# Reading a minibinder's interface with profilin

The surface of profilin covered by this binder joins a stretch of strands and loops, rich in charged side chains, to a neighboring helix with both polar and nonpolar groups. The binder has 70 residues and lays two helices across this patch.

Target sequence: MNQIQSLLNDCLIKTKHVEHAAIIKLKDETVWASTLGFNLQPQHALLLSSAFFKNLLHVRREGLYFKEKHYKCVRADECSIYLKNEDRGLIAVKTDSYILVATYSEGMYPSVCVEAVEKLVYLRKPA

Starting binder: LMELIEDLRIFLIYRRRTLRRLPHYRRLYRQMGYRSPRIAMIIRQNEMNLREVNADIRETEREIRAARAA

Co-folded model of the target and the binder:
């Protein structure tokens, strides 16, 4: 599809510990790229953006209802939100320009998913 | 046991990220003459987050030791 989608596949999906991933532009809250099958809609992008900008305390306290599942908050700050629902989870990392979101499912190691997401964001930003 | 090890790994990743970000925000705050309430709040929140994750790391390490001894 596009170069960013190839990056998501190569750096995240190929680890075997990331189920789905997408990049959301902060400027207009649109999905810039998404891996096959994630089916991220505009309301999902808005919800994730709002989680960082408007609802962070609520997410820390109450978790987040996302794509018909309630996720408990493991960690949340201005740059990262780590969520968990049983053996599934969602990791969102925000930069000044985008949100990188990824999920993991049964049989995947959450730590490998978190590391891959945080590493990709870090390597794409100068120190 | 494996769940606890995964939790610990996630906490360590989060701590590393937070430790990496704090010097950046502190530099920015200084560059703005220590006059930005927004940057000050971000620094305070990240310092609190660091204390919280360090406590979780210590607790998780204790739980892992207990599980191995059982």

All structures and binding changes described here come from computation, and none has been observed in an experiment. Each variant is made from the current lead, the best design so far, and compared with it. Residues belong to the binder unless marked as the target's.

## The strand surface and its surroundings

R51, on helix 2, has no steady contact with the target. What does R51A do?

Prediction: Binding is essentially unchanged, and the starting design remains the lead. Alanine finds no partner either, so the position appears to lie outside the interface.

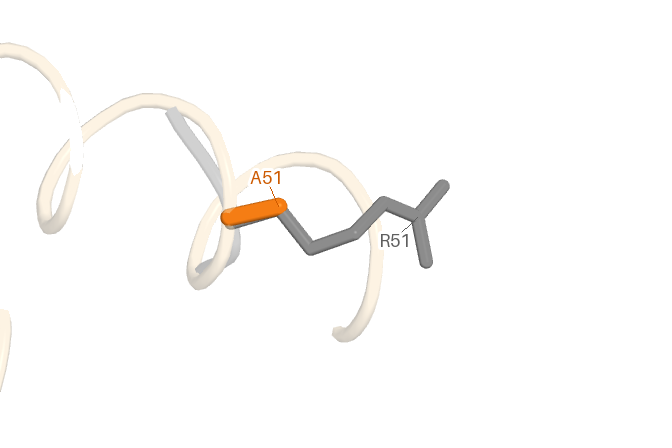
R51A, with the old side chain gray and the new one orange; target residues, blue in close-ups, are too distant to be drawn here. These views use one predicted model apiece and draw its polar contacts as dashes; a bond that most other predictions lack is treated as absent in the text.

F11 grazes target V74 and R75, and R20 rests on target Y122. Y14 lies against target R75, D77 and Y82, hydrogen bonding to D77. How does F11Y+Y14F+R20W fare?

Prediction: It ranks worse and is set aside. Y11 settles against target R75 and W20 against target Y122 and K125. F14 keeps its neighbors but lacks the hydroxyl that bonds to target D77, a plausible cost, although no swap is isolated.

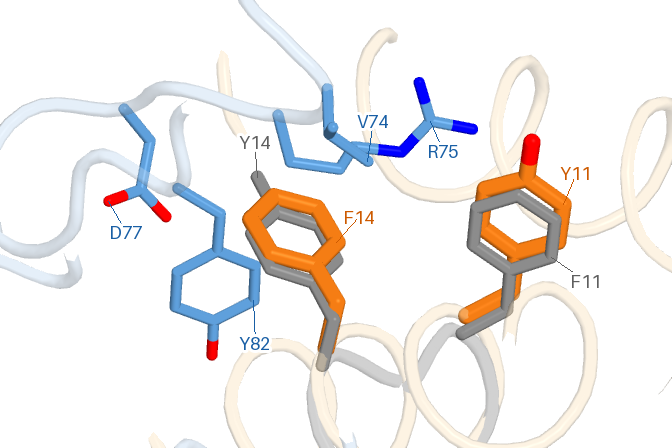
Y14F and F11Y beside target V74, R75, D77 and Y82.

I42, on helix 2, only brushes target E78. What follows from I42R?

Prediction: The modelled interaction holds about steady, and the swap is not kept. Arginine rests against target E78 without forming a salt bridge, which suggests that merely bringing opposite charges together adds little.

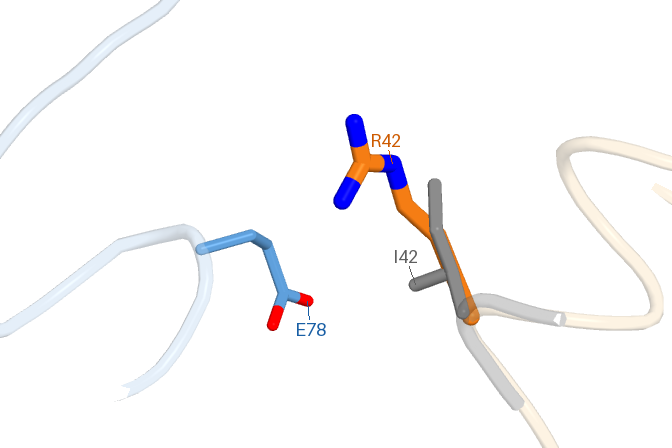
I42R next to target E78.

A turn further along, N46 hydrogen bonds to the same target E78. Does N46K change anything?

Prediction: It ranks about the same, leaving the lead in place. Lysine has no steady contact, and R21 leaves target C79. However, N49 gains hydrogen bonds to target D77 and E78, and F11 meets target V74, so gains may offset losses.

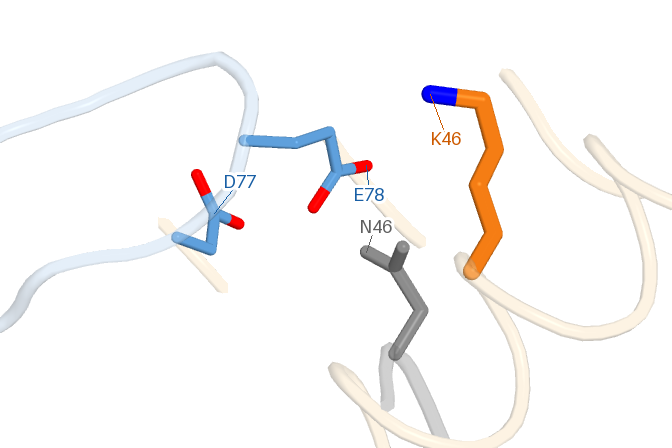
N46K with target D77 and E78.

On helix 1, R21 lies against C79 in a target loop. What happens with R21N?

Prediction: The swap is expected to reduce affinity and is dropped. Asparagine hardly reaches target C79, and E52 loses its salt bridge to target R60. A long side chain is probably needed to span the gap to this loop.

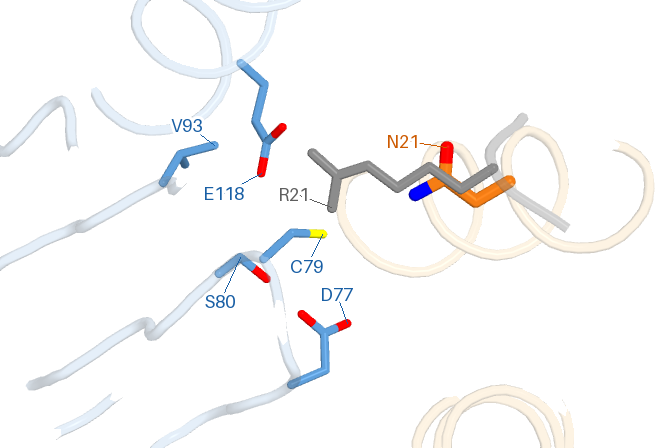
R21N near target D77, C79, S80, V93 and E118.

R9 touches target S111, and R21 touches target C79. R17 forms a salt bridge with target D77, hydrogen bonds to target S80 and leans on target E118. What comes of R9E+R17D+R21M?

Prediction: The variant ranks far worse and is discarded. It cannot be placed reliably on the target, so its contacts are unknown. An aspartate near acidic target D77 and E118 would likely be repelled, but any of the swaps could contribute.

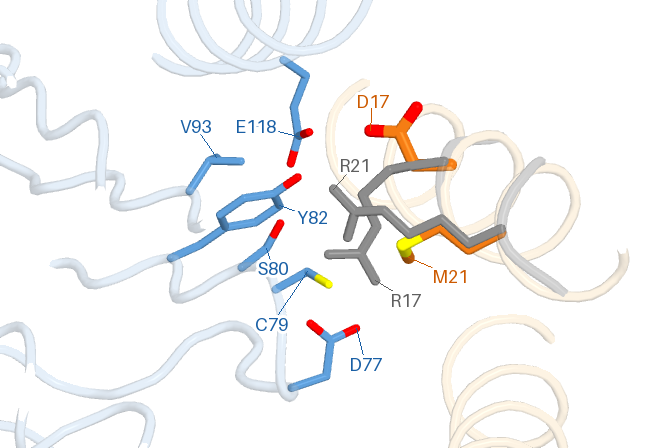
R17D and R21M overlaid on the lead's pose, with target D77, C79, S80, Y82, V93 and E118.

## The target helix and the rim of the site

E6 sits against target Y109 and P110 and hydrogen bonds to both the backbone and side chain of target S111. How does E6K compare?

Prediction: The modelled interaction gets much weaker, and the lead stands. Lysine retains only target P110. Elsewhere, F11 gains target V74 and E52 bridges to target R75, while N46 loses target E78. Backbone NH groups at the start of a helix favor a hydrogen bond acceptor, and lysine's inability to supply one is the likely problem.

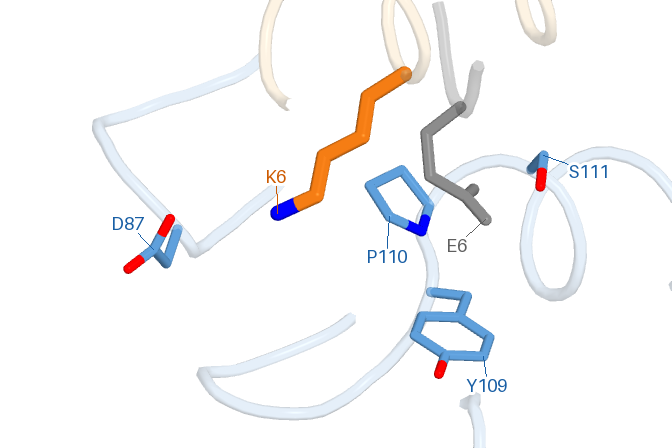
E6K among target D87, Y109, P110 and S111.

D7 skims target K84, H24 has no steady partner, and E52 on helix 2 forms a salt bridge with target R60. Where does D7K+H24F+E52G land?

Prediction: It is predicted to improve binding and becomes the current lead. K7 makes no steady contact, F24 rests on target A127, and G52 gives up the salt bridge and just grazes target R75. N49 gains a hydrogen bond to target D77. The new nonpolar contact may help, or glycine may let helix 2 settle closer, but the credit cannot be divided.

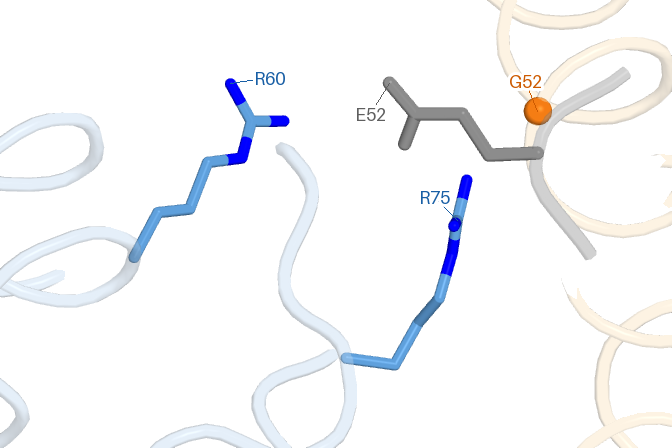
E52G with target R60 and R75.

Neither P23 on helix 1 nor I39 on helix 2 steadily touches the target. What is the effect of P23A+I39V?

Prediction: The pair ranks better, and both swaps join the current lead. Neither new residue has a steady target contact, so contacts do not explain the gain. One possibility is that replacing proline, which interrupts helical hydrogen bonding, steadies helix 1.

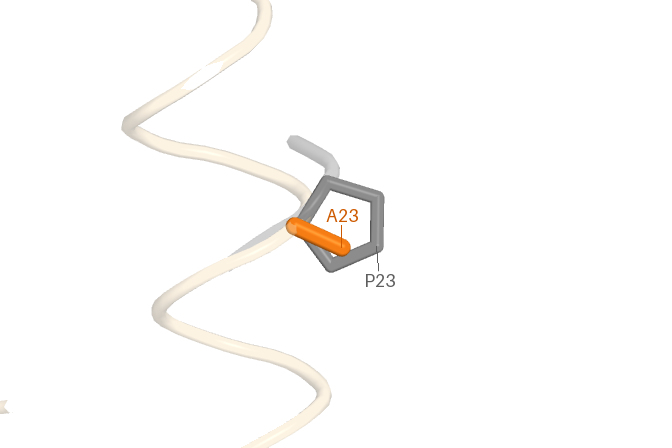
P23A, with no target residue near enough to draw.

I13 nestles against S111, V114, E115 and E118 on the target helix. What does I13K bring?

Prediction: Affinity is expected to fall sharply, and the swap is left behind. No dependable pose emerges. Despite the nearby glutamates, this spot probably suits a branched nonpolar side chain that covers target V114, where lysine would have to shed water from its charge.

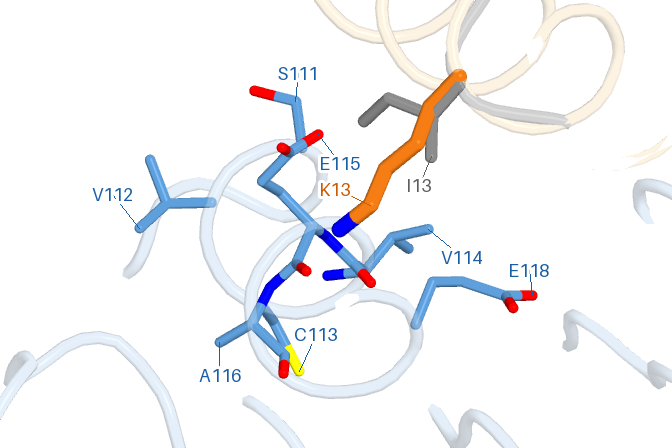
I13K superimposed on the lead's pose, with target S111, V114, E115, E118 and their neighbors.

E6 holds its hydrogen bonds to target S111, while R16 forms a salt bridge with target E115. How does E6Q+R16K rank?

Prediction: It comes out about level with the current lead, which stays. Q6 reproduces glutamate's contacts, while K16 has no steady partner. This suggests that accepting hydrogen bonds matters more than charge at position 6, and that the bridge to target E115 is dispensable.

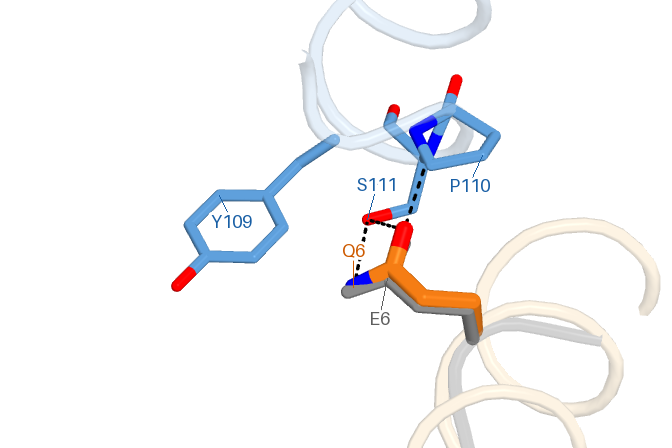
E6Q against target Y109, P110 and S111.

## Around target R75, S111 and D77

In the current lead, F11 lies on target V74 and R75, R38 has no steady contact, and D56 forms a salt bridge with target R75. What about F11Y+R38E+D56W?

Prediction: The combination is predicted to impair binding severely and is not adopted. Its placement is uncertain. Tryptophan adds bulk and cannot make the salt bridge, which may be the cause, though the other swaps are not excluded.

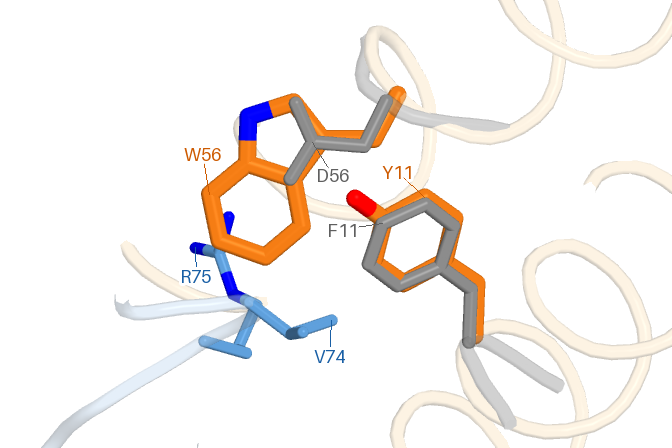
D56W and F11Y laid onto the lead's pose, beside target V74 and R75.

E6 still contacts target Y109, P110 and S111. What does E6K do in the current lead?

Prediction: Here too it ranks far worse and is rejected. K6 has no steady contact at all. R17 gains target E118 as I13 loses it, and R21 loses both target C79 and a salt bridge to target E78. A similar result in two backgrounds strengthens the case for an acceptor at position 6.

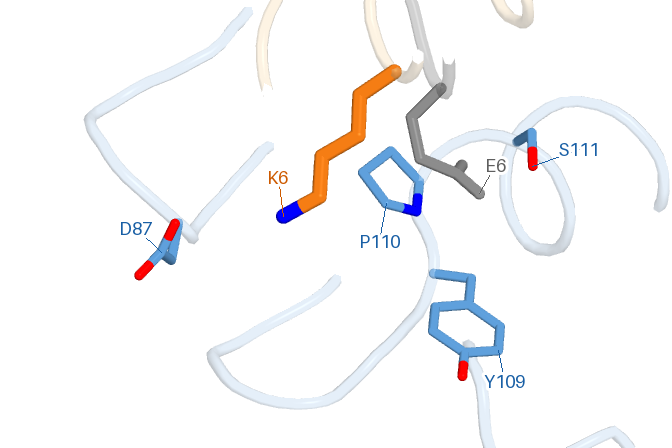
E6K beside target D87, Y109, P110 and S111.

F24 rests on target A127, R38 lacks a steady partner, and G52 lightly touches target R75. What results from F24H+R38E+G52E?

Prediction: Modelled binding weakens greatly, so the lead is retained. There is no trustworthy pose to inspect. Two swaps restore starting residues, perhaps undoing an earlier gain. Yet both variants containing R38E fare badly, so that charge reversal could also be responsible.

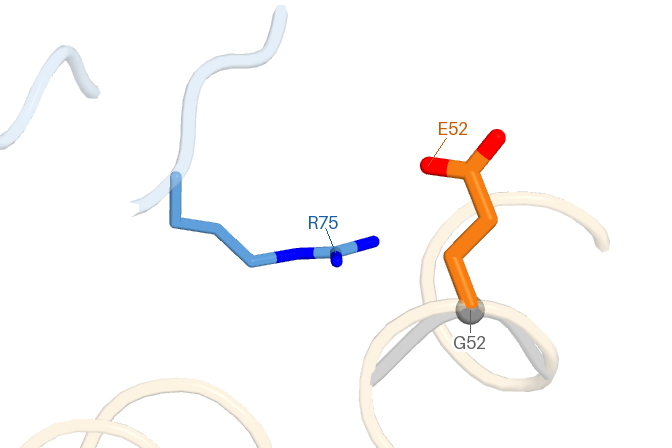
G52E placed on the lead's pose, near target R75.

Y14 contacts target R75, D77 and Y82, with its hydroxyl bonded to D77, and D56 pairs with target R75. How does Y14F+D56S perform?

Prediction: A large loss of affinity is expected, and neither swap is kept. F14 still touches target R75 and D77 but loses the hydrogen bond and target Y82, while S56 scarcely reaches R75. R21 also lets go of target E78 and C79, and N46 of target E78. Removing polar anchors from both helices probably loosens the hold on this whole strand and loop.

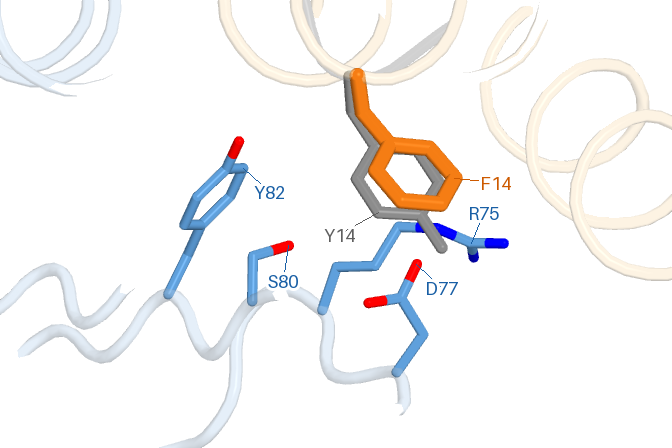
Y14F with target R75, D77, S80 and Y82.

T18 on helix 1 has no steady contact, whereas V53 presses on target R75 and D56 bridges to it. What happens with T18I+V53I+D56E?

Prediction: The variant ranks far worse and goes no further. No reliable pose is found. V53I and D56E each preserve the chemistry but add a carbon, so the fit around target R75 may be tight. An effect of T18I remains possible.

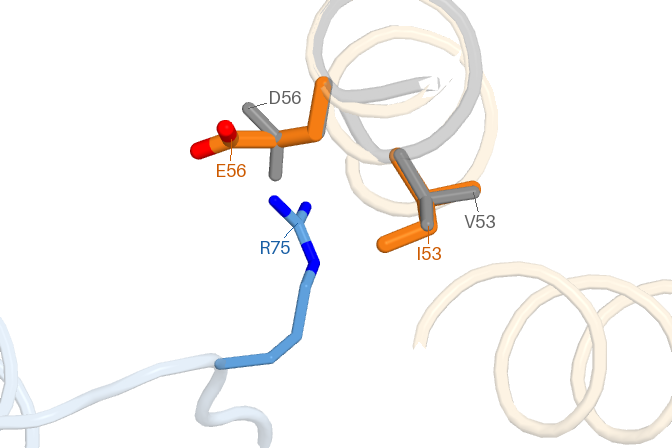
D56E and V53I overlaid on the lead's pose, around target R75.

F11 contacts target V74 and R75, I13 covers target V114 and its neighbors, and D56 pairs with target R75. Where does F11L+I13R+D56I rank?

Prediction: It ranks far below the current lead and is dropped, with no credible pose. As with I13K, a charge at position 13 is a likely cause, possibly compounded by losing the acid at 56.

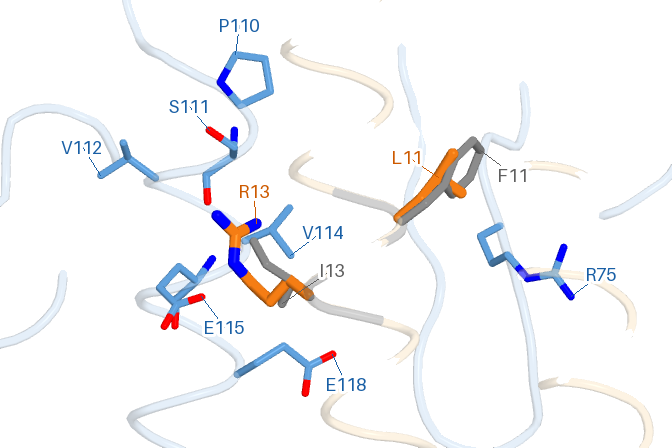
I13R and F11L on the lead's pose, with target R75, P110, S111, V112, V114, E115 and E118.

R17 forms a salt bridge with target D77 and a hydrogen bond with target S80. What does R17K do?

Prediction: The swap is expected to enhance affinity and is carried into the lead. K17 keeps both polar links and also lies against target C79 and E118. Lysine's smaller charged tip may fit this acidic niche more easily than arginine's broad one.

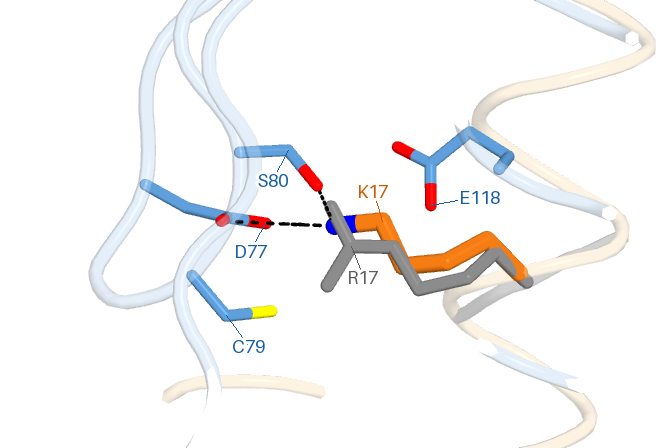
R17K among target D77, C79, S80 and E118.

## The interface as a whole

The best design overall carries D7K+R17K+P23A+H24F+I39V+E52G. It ranks far better than the start, and its interface is predicted with confidence.

Final binder: LMELIEKLRIFLIYRRKTLRRLAFYRRLYRQMGYRSPRVAMIIRQNEMNLRGVNADIRETEREIRAARAA

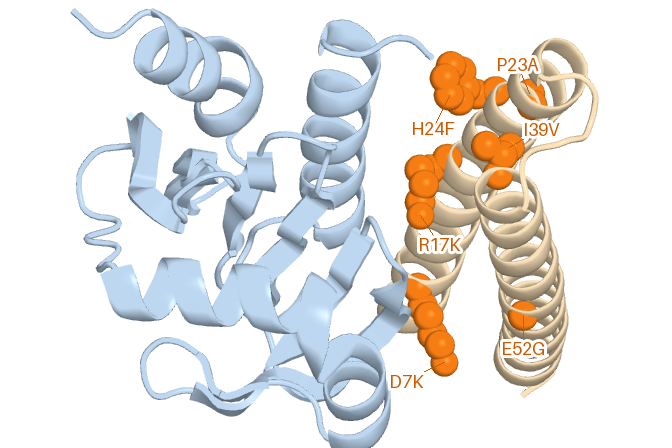
The final complex, with profilin pale blue, the binder pale orange and side chains that differ from the start as orange spheres.

Against the target helix, the predictions favor a hydrogen bond acceptor at position 6, glutamate or apparently glutamine, facing target S111. Nonpolar I10 and I13 cover the surface around target V114, although I10 is never varied. Toward the strand and loop, they favor lysine at 17 for target D77 and S80, a long side chain such as arginine at 21, and probably tyrosine at 14 with its hydroxyl on target D77.

On helix 2, valine at 53 and aspartate at 56 appear to suit target R75, which also hydrogen bonds to the backbone of G52 in the final design. Support for these residues, as for F24 and A23, comes only from combined swaps. Positions 16, 42, 46 and 51 seem to tolerate the changes tried.

The predictions argue most directly against lysine at 6, a positive charge at 13 and a short asparagine at 21. With less certainty, they also disfavor an acid at 17 or 38, losing the hydroxyl at 14, and replacing the aspartate or adding bulk beside target R75.